How does a small protein hold on to a surface crowded with negative charge? Carboxylates are comfortable in water, and a binder that covers them has to repay the water they lose. That is the problem at this site, rich in glutamate and aspartate, on a bacterial protein containing the putative catalytic core domain of the NTP pyrophosphohydrolase MazG.

Here is the target: MKKFDSNYKLLEDMYRDGYFPNFLVDKVKNLVQEVITLLETGERDLENIQRKFDEMTLAINDLEEEFEENDSELETAARESIGETVAYILEWFDIDIDVETAISEREW

We begin with this 94-residue minibinder: SELAEGLRAALEAKDESQAMQAFVPRVLKRARRFKETPEGREKVAQVPELKALKIQILRLRKQLKKNPGDEEIQRRLREALEEFVRLFDEAEAN

Here is the predicted structure of the unmutated complex.
Amino acid sequence: MKKFDSNYKLLEDMYRDGYFPNFLVDKVKNLVQEVITLLETGERDLENIQRKFDEMTLAINDLEEEFEENDSELETAARESIGETVAYILEWFDIDIDVETAISEREW
Amino acid sequence: SELAEGLRAALEAKDESQAMQAFVPRVLKRARRFKETPEGREKVAQVPELKALKIQILRLRKQLKKNPGDEEIQRRLREALEEFVRLFDEAEAN
Repeated sequence: MKKFDSNYKLLEDMYRDGYFPNFLVDKVKNLVQEVITLLETGERDLENIQRKFDEMTLAINDLEEEFEENDSELETAARESIGETVAYILEWFDIDIDVETAISEREW
Repeated sequence: SELAEGLRAALEAKDESQAMQAFVPRVLKRARRFKETPEGREKVAQVPELKALKIQILRLRKQLKKNPGDEEIQRRLREALEEFVRLFDEAEAN
């Protein structure tokens, strides 16, 4: 079973940008980690993987209210950071799903 | 406007509750797109009610997902969406 890159900093651009409250970026990171954890178990069925990405993406959608309440927003910079992180995960585990499909349920 | 037409369609739908919930992402996307320019950001900043309504809309949508048949939540979401679209169209036109 392949472990994820321990040197890769999930959502680094969001953490570095003071526009995004760290405690909310932590919530997004935890959701992304759940997908990584599934892939580390050796899961390679593309339908199961896509379902897990859908769960992640729908849960991130539900964070929009909290970002707004904290004078923040899931906008272009957030989308790019999450997309870059997802792309890295897909490439690391050699998963044949493009990023736009993986996060197609996003409302951001 | 495009948002006004979309809202009208949602209010005329067989399942108004579901249609309004599905319409919310279009509101979010259009507002983000408008703010991509400095002029748009300034116009939105001059109407603080838009941010308040956005938060209210997101909260009511979440409540309506949990209680899809609640007529009071549905009415409040409809009113918030109507007011948001009205104010947003005014901001965009000015």

Every structure here is a computed model, and every effect on binding is predicted from such models, not measured.

The binder's helix 4 lies along the target's acidic stretch from D62 to E73, while its helix 2 faces the target loops carrying E73, E75, E107 and W108. Each mutant is made from the running best, initially this design, and compared with it. Mutations always refer to the binder.

What is the predicted impact of R32Y/L58M/R59F on binding strength? R32 rests against the target's E73, E75 and W108, L58 lies on its E64 and E65, and R59 forms salt bridges with its E65 and E69. Predicted strength decreases sharply, and the binder cannot be placed reliably. Losing two positive charges against an acidic surface is a plausible cause, though the mutations cannot be judged separately.

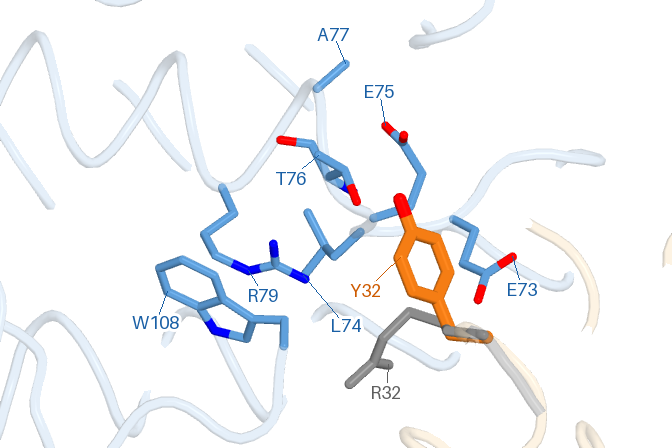
R32Y is laid onto the earlier pose, with the old side chain gray, the new one orange, and target residues including E73, E75 and W108 blue. Here and below, any dashes link polar atoms that lie close in one sampled model; the text counts only contacts that most of the models share.

Does R32W/K54R send binding up, down or leave it flat? Besides R32, this replaces a lysine paired with the target's E68 and E73. Down, the prediction says, by a long way, with no dependable arrangement of the complex. The bulky, neutral tryptophan may suit the acidic loop poorly, but K54R could contribute too.

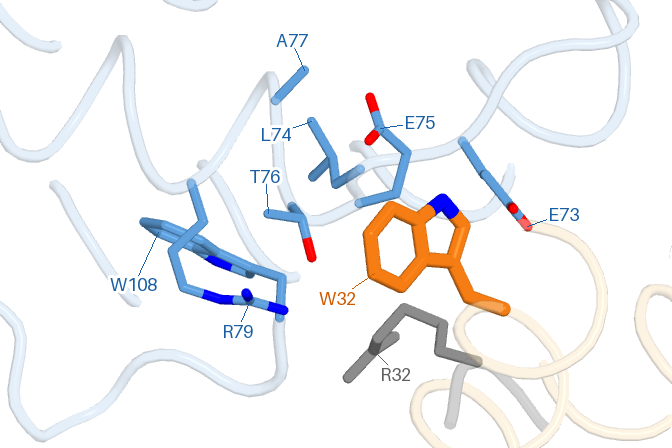
R32W is shown with target residues including E73, E75 and W108.

Is binding enhanced by K51Y/R59H? K51 pairs with the target's D71, and R59 with its E65 and E69. No, it is predicted to be greatly diminished, and the docking is uncertain. Neither replacement is normally positive, so lost salt bridges are a likely explanation.

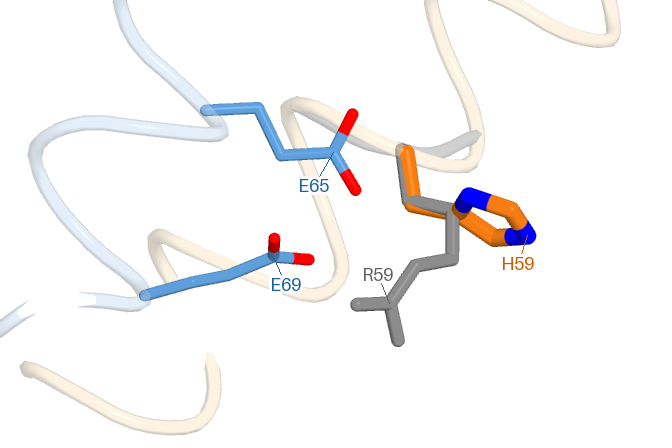
R59H is laid onto the earlier pose beside the target's E65 and E69.

Would you call binding increased, decreased or unchanged with V27L/P38F? V27 in helix 2 and P38 in helix 3 make no lasting contact with the target. Increased, in the prediction, and this becomes the running best. The new side chains stay off the target too, but R32 gains a salt bridge to the target's E73. The binder's E36 gains a hydrogen bond to the backbone of target T76, while coming near the like-charged E75. Perhaps one or both mutations adjust how helix 2 sits.

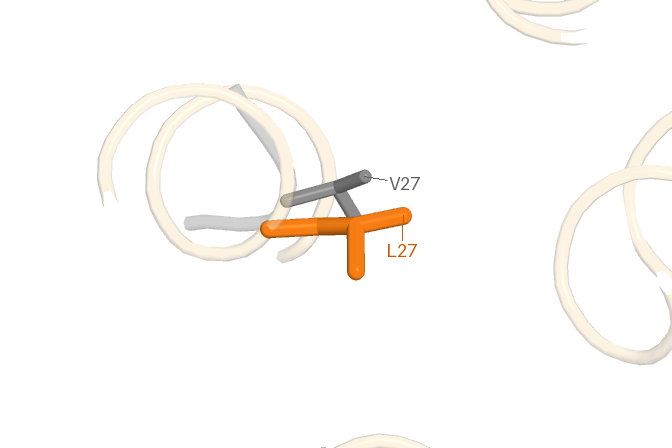
V27L is shown with no target residue near enough to draw.

What does R32Y/K51N do to binding strength? R32 now bridges to the target's E73, while K51 bridges to its D71 and touches its E68. Computed strength falls steeply, leaving no trustworthy pose. Both mutations remove a positive charge, which probably loosens helices 2 and 4 together.

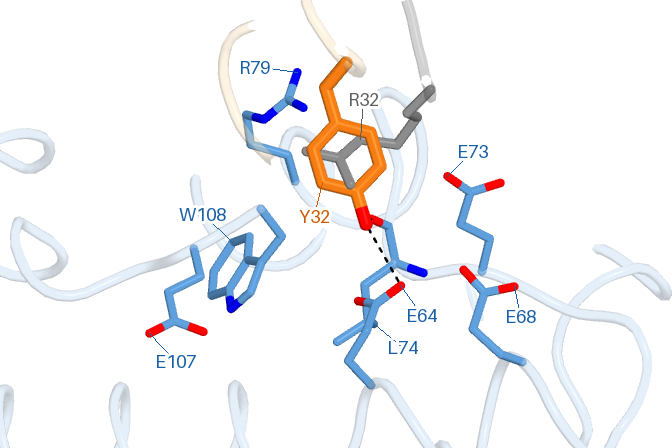
R32Y appears among target residues including E64, E73 and W108.

Up, down or flat for R61H? This helix 4 arginine forms a salt bridge with the target's E107. Predicted binding goes up by a large margin, and the mutation is carried forward. H61 hydrogen-bonds to E107 instead, although two contacts disappear elsewhere: E36 to the target's T76 backbone, and K54 to its E64. This single mutation earns the credit. A compact, mostly neutral donor may fit here with less cost in ordering and dehydration than a long arginine.

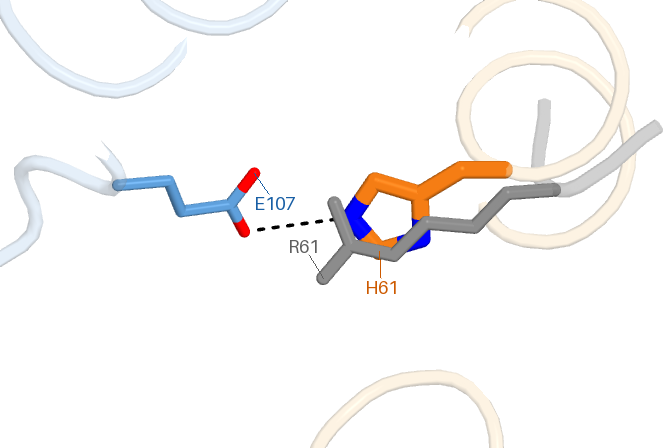
R61H is shown beside the target's E107.

Does E36M/K51T/L58E enhance binding? E36 hydrogen-bonds to the target's T76, K51 pairs with its D71, and L58 covers its E64 and E65. No, expected binding is much diminished, and no convincing complex emerges. A glutamate placed among glutamates probably brings repulsion, on top of the lost lysine.

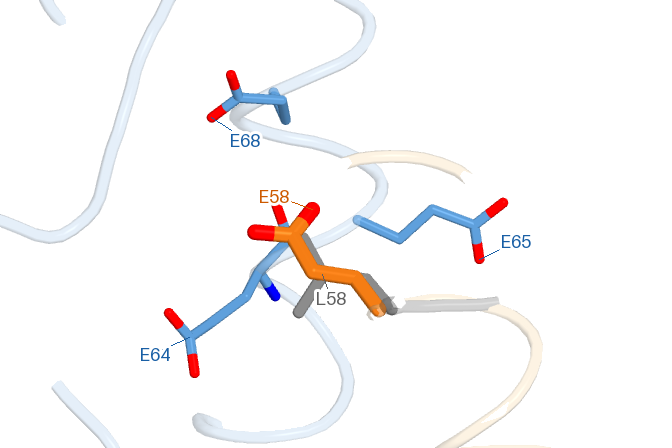
L58E is laid onto the earlier pose near the target's E64, E65 and E68.

How would you classify K54R/I55S/K62R: binding increased, decreased or unchanged? K54 bridges to the target's E68 and E73, I55 leans on its E68 and E69, and K62 holds its E65 and the backbone of its D62. Greatly decreased, as modelled, with the binder's position unresolved. Charge is preserved, so the cause may be lost isoleucine packing, arginine's different shape, or both.

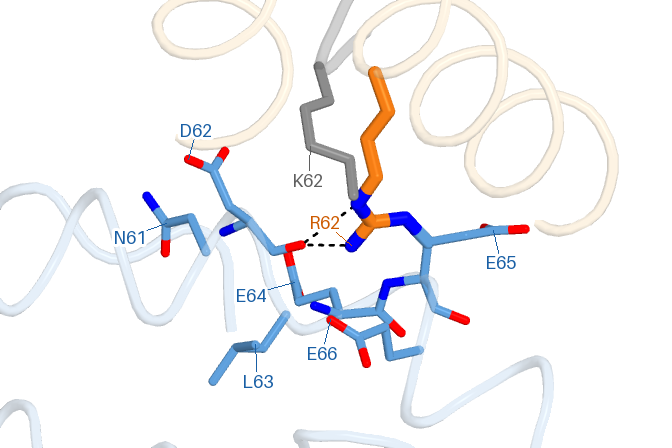
K62R is shown along the target's N61 to E66.

What impact should we expect from P25D/L58A? P25 in helix 2 touches the target's E107, and L58 its E64 and E65. Predicted strength drops heavily, and there is no reliable pose to inspect. Aspartate could repel E107, while alanine would leave much of leucine's space empty.

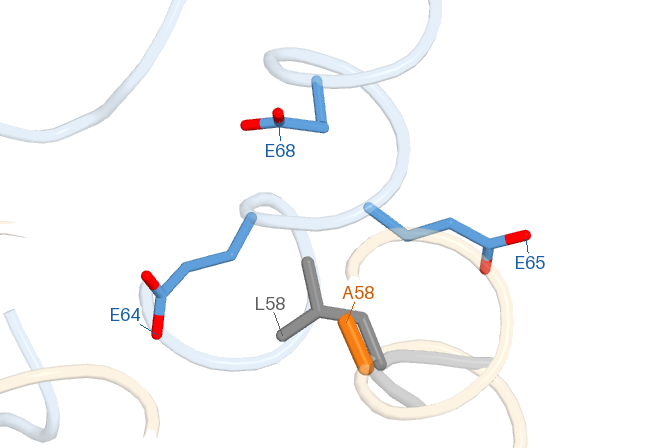
L58A is laid onto the earlier pose by the target's E64, E65 and E68.

Is it up, down or flat with K51D/K54R? These lysines pair with the target's D71 and with its E68 and E73, respectively. Far down in the prediction, again without a settled complex. Reversing the charge opposite D71 is the obvious suspect, though K54R cannot be cleared.

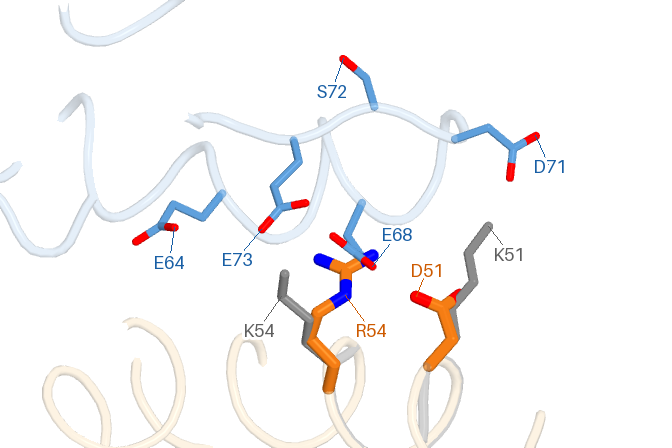
K51D/K54R is laid onto the earlier pose near target residues including E68, D71 and E73.

Is binding enhanced by E36S/I55V/L58W? E36 hydrogen-bonds to the target's T76, while I55 and L58 lie against its helical glutamates. No, predicted binding is strongly diminished. S36 loses steady contact, V55 keeps target E68 but loses E69, and K62 loses its hydrogen bond to the target's D62 backbone. W58 spreads across the target's E64, E65, E68 and E107. Touching more need not mean fitting better: the large ring may displace helix 4.

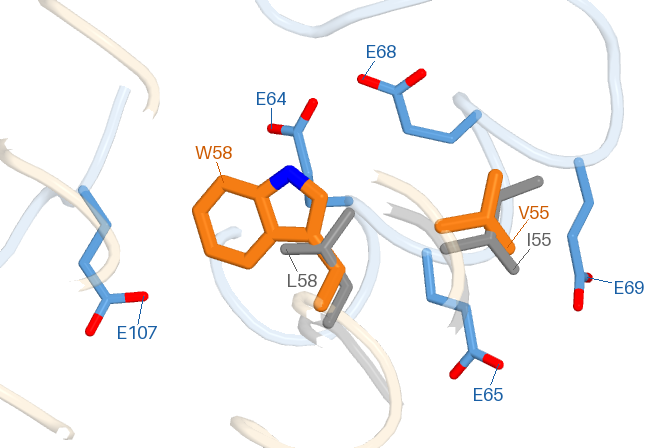
I55V/L58W is shown with the target's E64, E65, E68, E69 and E107.

Does K29H/R32K/K65S leave binding increased, decreased or unchanged? K29 in helix 2 sits near the target's like-charged R106, R32 contacts its E73, E75 and W108, and K65 in helix 4 pairs with its D62. Decreased, by the computation. H29 reaches the target's E107 backbone and W108, and K32 bridges to its E64, touches its E73 and hydrogen-bonds to its L74 backbone. S65 holds nothing steadily. The new contacts apparently fail to repay those surrendered.

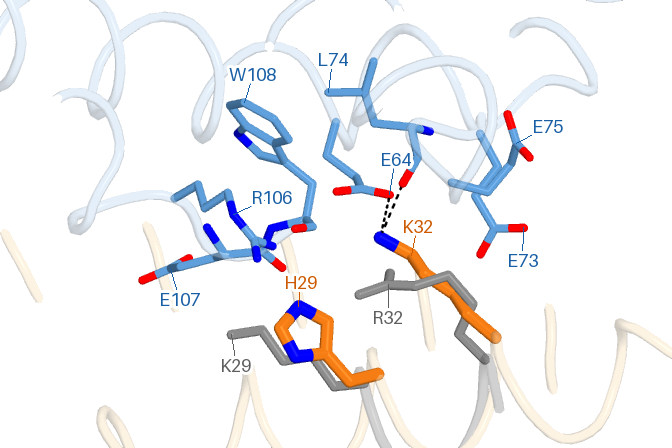
K29H/R32K appears with target residues including E64, E73, E107 and W108.

How does R32Y/K62R affect binding strength? R32 forms a salt bridge with the target's E73, while K62 engages its E65 and D62. Modelled strength decreases greatly. Y32 lies against the target's E73, E75 and T76 and hydrogen-bonds to E75, while R62 merely rests on its D62. Both salt bridges are gone, which probably outweighs what tyrosine adds.

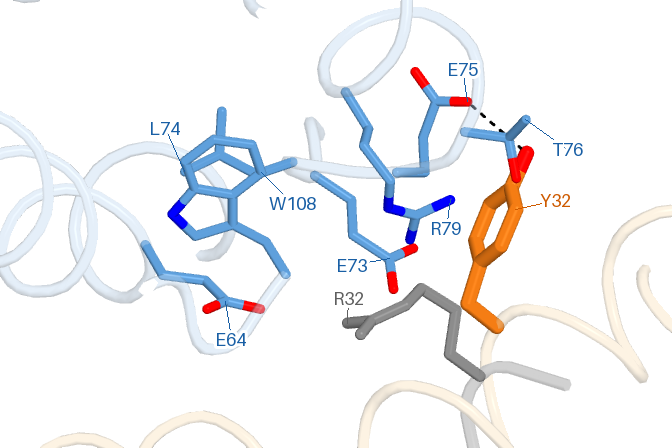
R32Y is shown with target residues including E73, E75 and T76.

Which way does L3A/Q56E/A91V move binding: up, down or neither? These residues, in helices 1, 4 and 5, have no steady partner on the target. Up, as predicted binding goes, and all three mutations join the running best. Their replacements also stay clear of the target, but K29 now lies against its W108. A small shift within the binder is possible, though the contacts do not reveal which mutation matters.

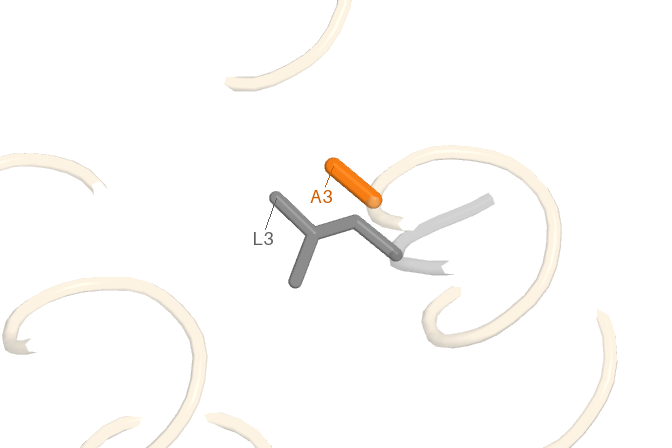
L3A is shown with no target residue within drawing range.

Does A19G enhance binding? This helix 2 alanine makes no regular contact with the target. No, predicted binding is essentially unaltered, and the running best keeps alanine. Glycine makes no steady contact either, and any extra flexibility seems to matter little.

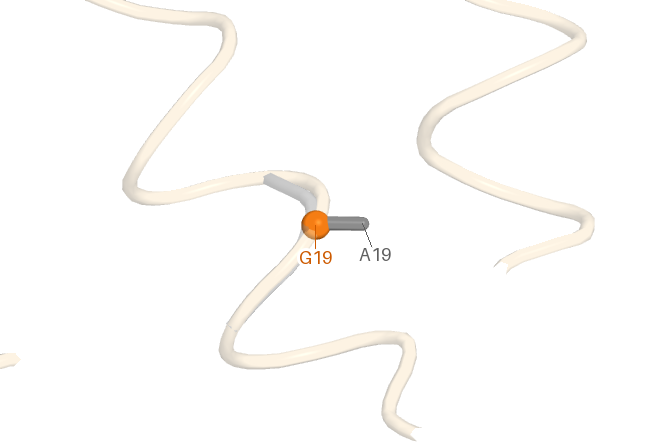
A19G is shown with no target residue close by.

Increased, decreased or unchanged with H61E? H61 rests against the target's E107 and hydrogen-bonds to it. Predicted binding is severely decreased. E61 sets a negative charge beside that glutamate, K29 loses the target's E107 and W108, and L58 loses its E68. R32 gains a salt bridge to target E64 and K62 adds packing against E65, but repulsion at position 61 likely dominates.

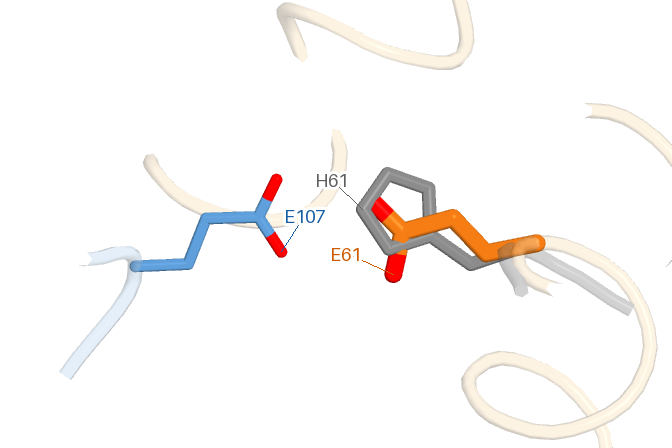
H61E is shown next to the target's E107.

What is the impact of R30H/Q46A? Neither R30 in helix 2 nor Q46 in helix 3 consistently touches the target. Computed binding strength is about the same, so the mutant is set aside. The replacements also lack steady contacts, suggesting that a positive charge without a partner adds little.

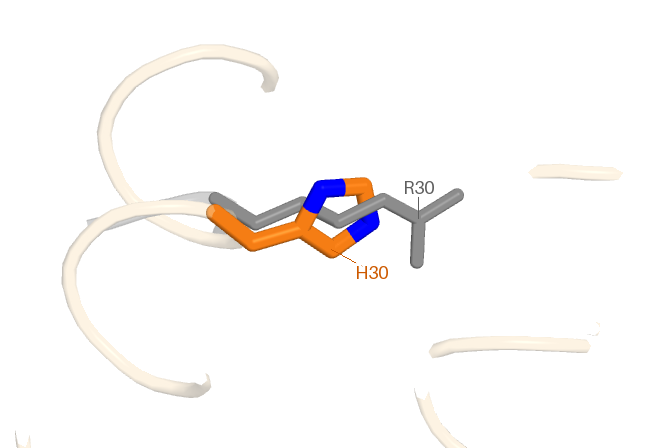
R30H is shown without target residues, none being close enough.

And R30H alone, removing that same unpaired arginine: up, down or flat? Flat, in the prediction, and it is not kept. H30 again finds no steady partner, and the result argues against large effects having cancelled in the double mutant.

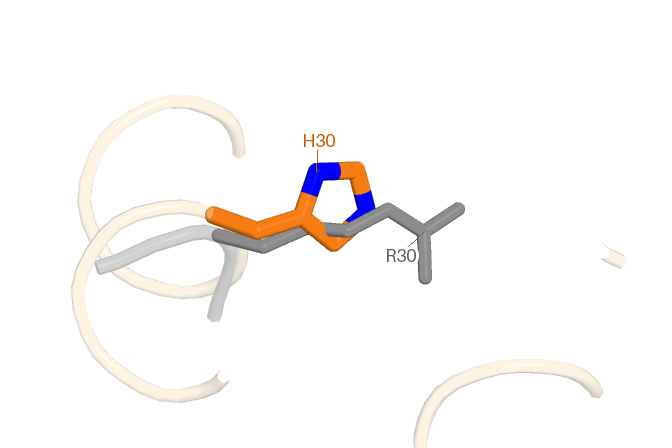
R30H is shown with no target residue in its vicinity.

What happens to binding strength with K65Y? K65 now bridges to both D62 and E107 on the target. Predicted strength decreases. Y65 only grazes the target's own L58, and the binder's L58 loses contact with target E68. A neutral ring presumably cannot replace a flexible cation shared between two carboxylates.

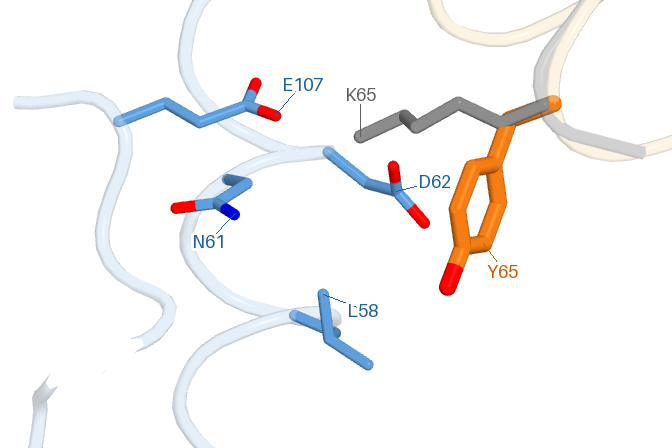
K65Y is shown with the target's L58, N61, D62 and E107.

The overall best carries L3A/V27L/P38F/Q56E/R61H/A91V. Its interface is modelled with confidence, and it is predicted to bind far better than the starting design.

Its sequence is: SEAAEGLRAALEAKDESQAMQAFVPRLLKRARRFKETFEGREKVAQVPELKALKIEILRLHKQLKKNPGDEEIQRRLREALEEFVRLFDEVEAN

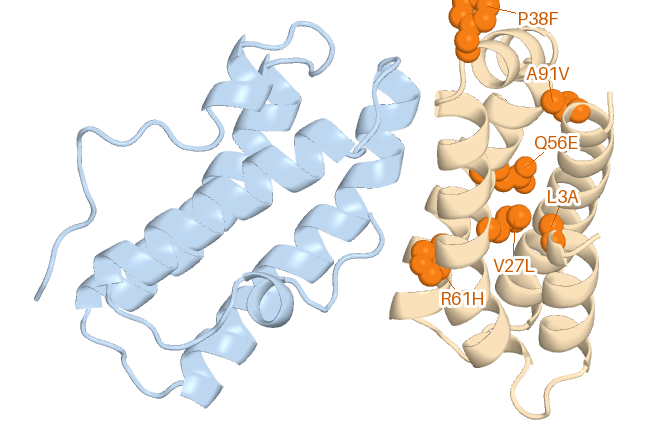
The final complex shows the target in pale blue and the binder in pale orange, with side chains that differ from the start as orange spheres.

So what does this target want? The predictions favor positive side chains with specific acidic partners. Naming the binder first, R32 and K35 meet E73, K51 meets D71, K54 meets E68 and E73, K62 meets E65, and K65 meets D62 and E107. Of these, only K65 is tested alone, and K35 is never varied. Between the charges, the models favor medium aliphatic side chains, I55 and L58, lying against the target's glutamates, with R59 alongside. P25 and K29 cover the target's E107 loop. At binder position 61, the clearest case, a hydrogen-bonding histidine is predicted to do far better than either arginine or glutamate. Mutations away from the interface can also help, presumably indirectly.

The predictions disfavor new acidic residues facing the target's carboxylates, and the loss of paired lysines. On the weaker evidence of combined mutations, they also disfavor aromatic rings at binder position 32, much smaller or larger side chains at 58, and arginine in place of lysine at 54 or 62. What they favor is charge delivered by a side chain of suitable size and reach.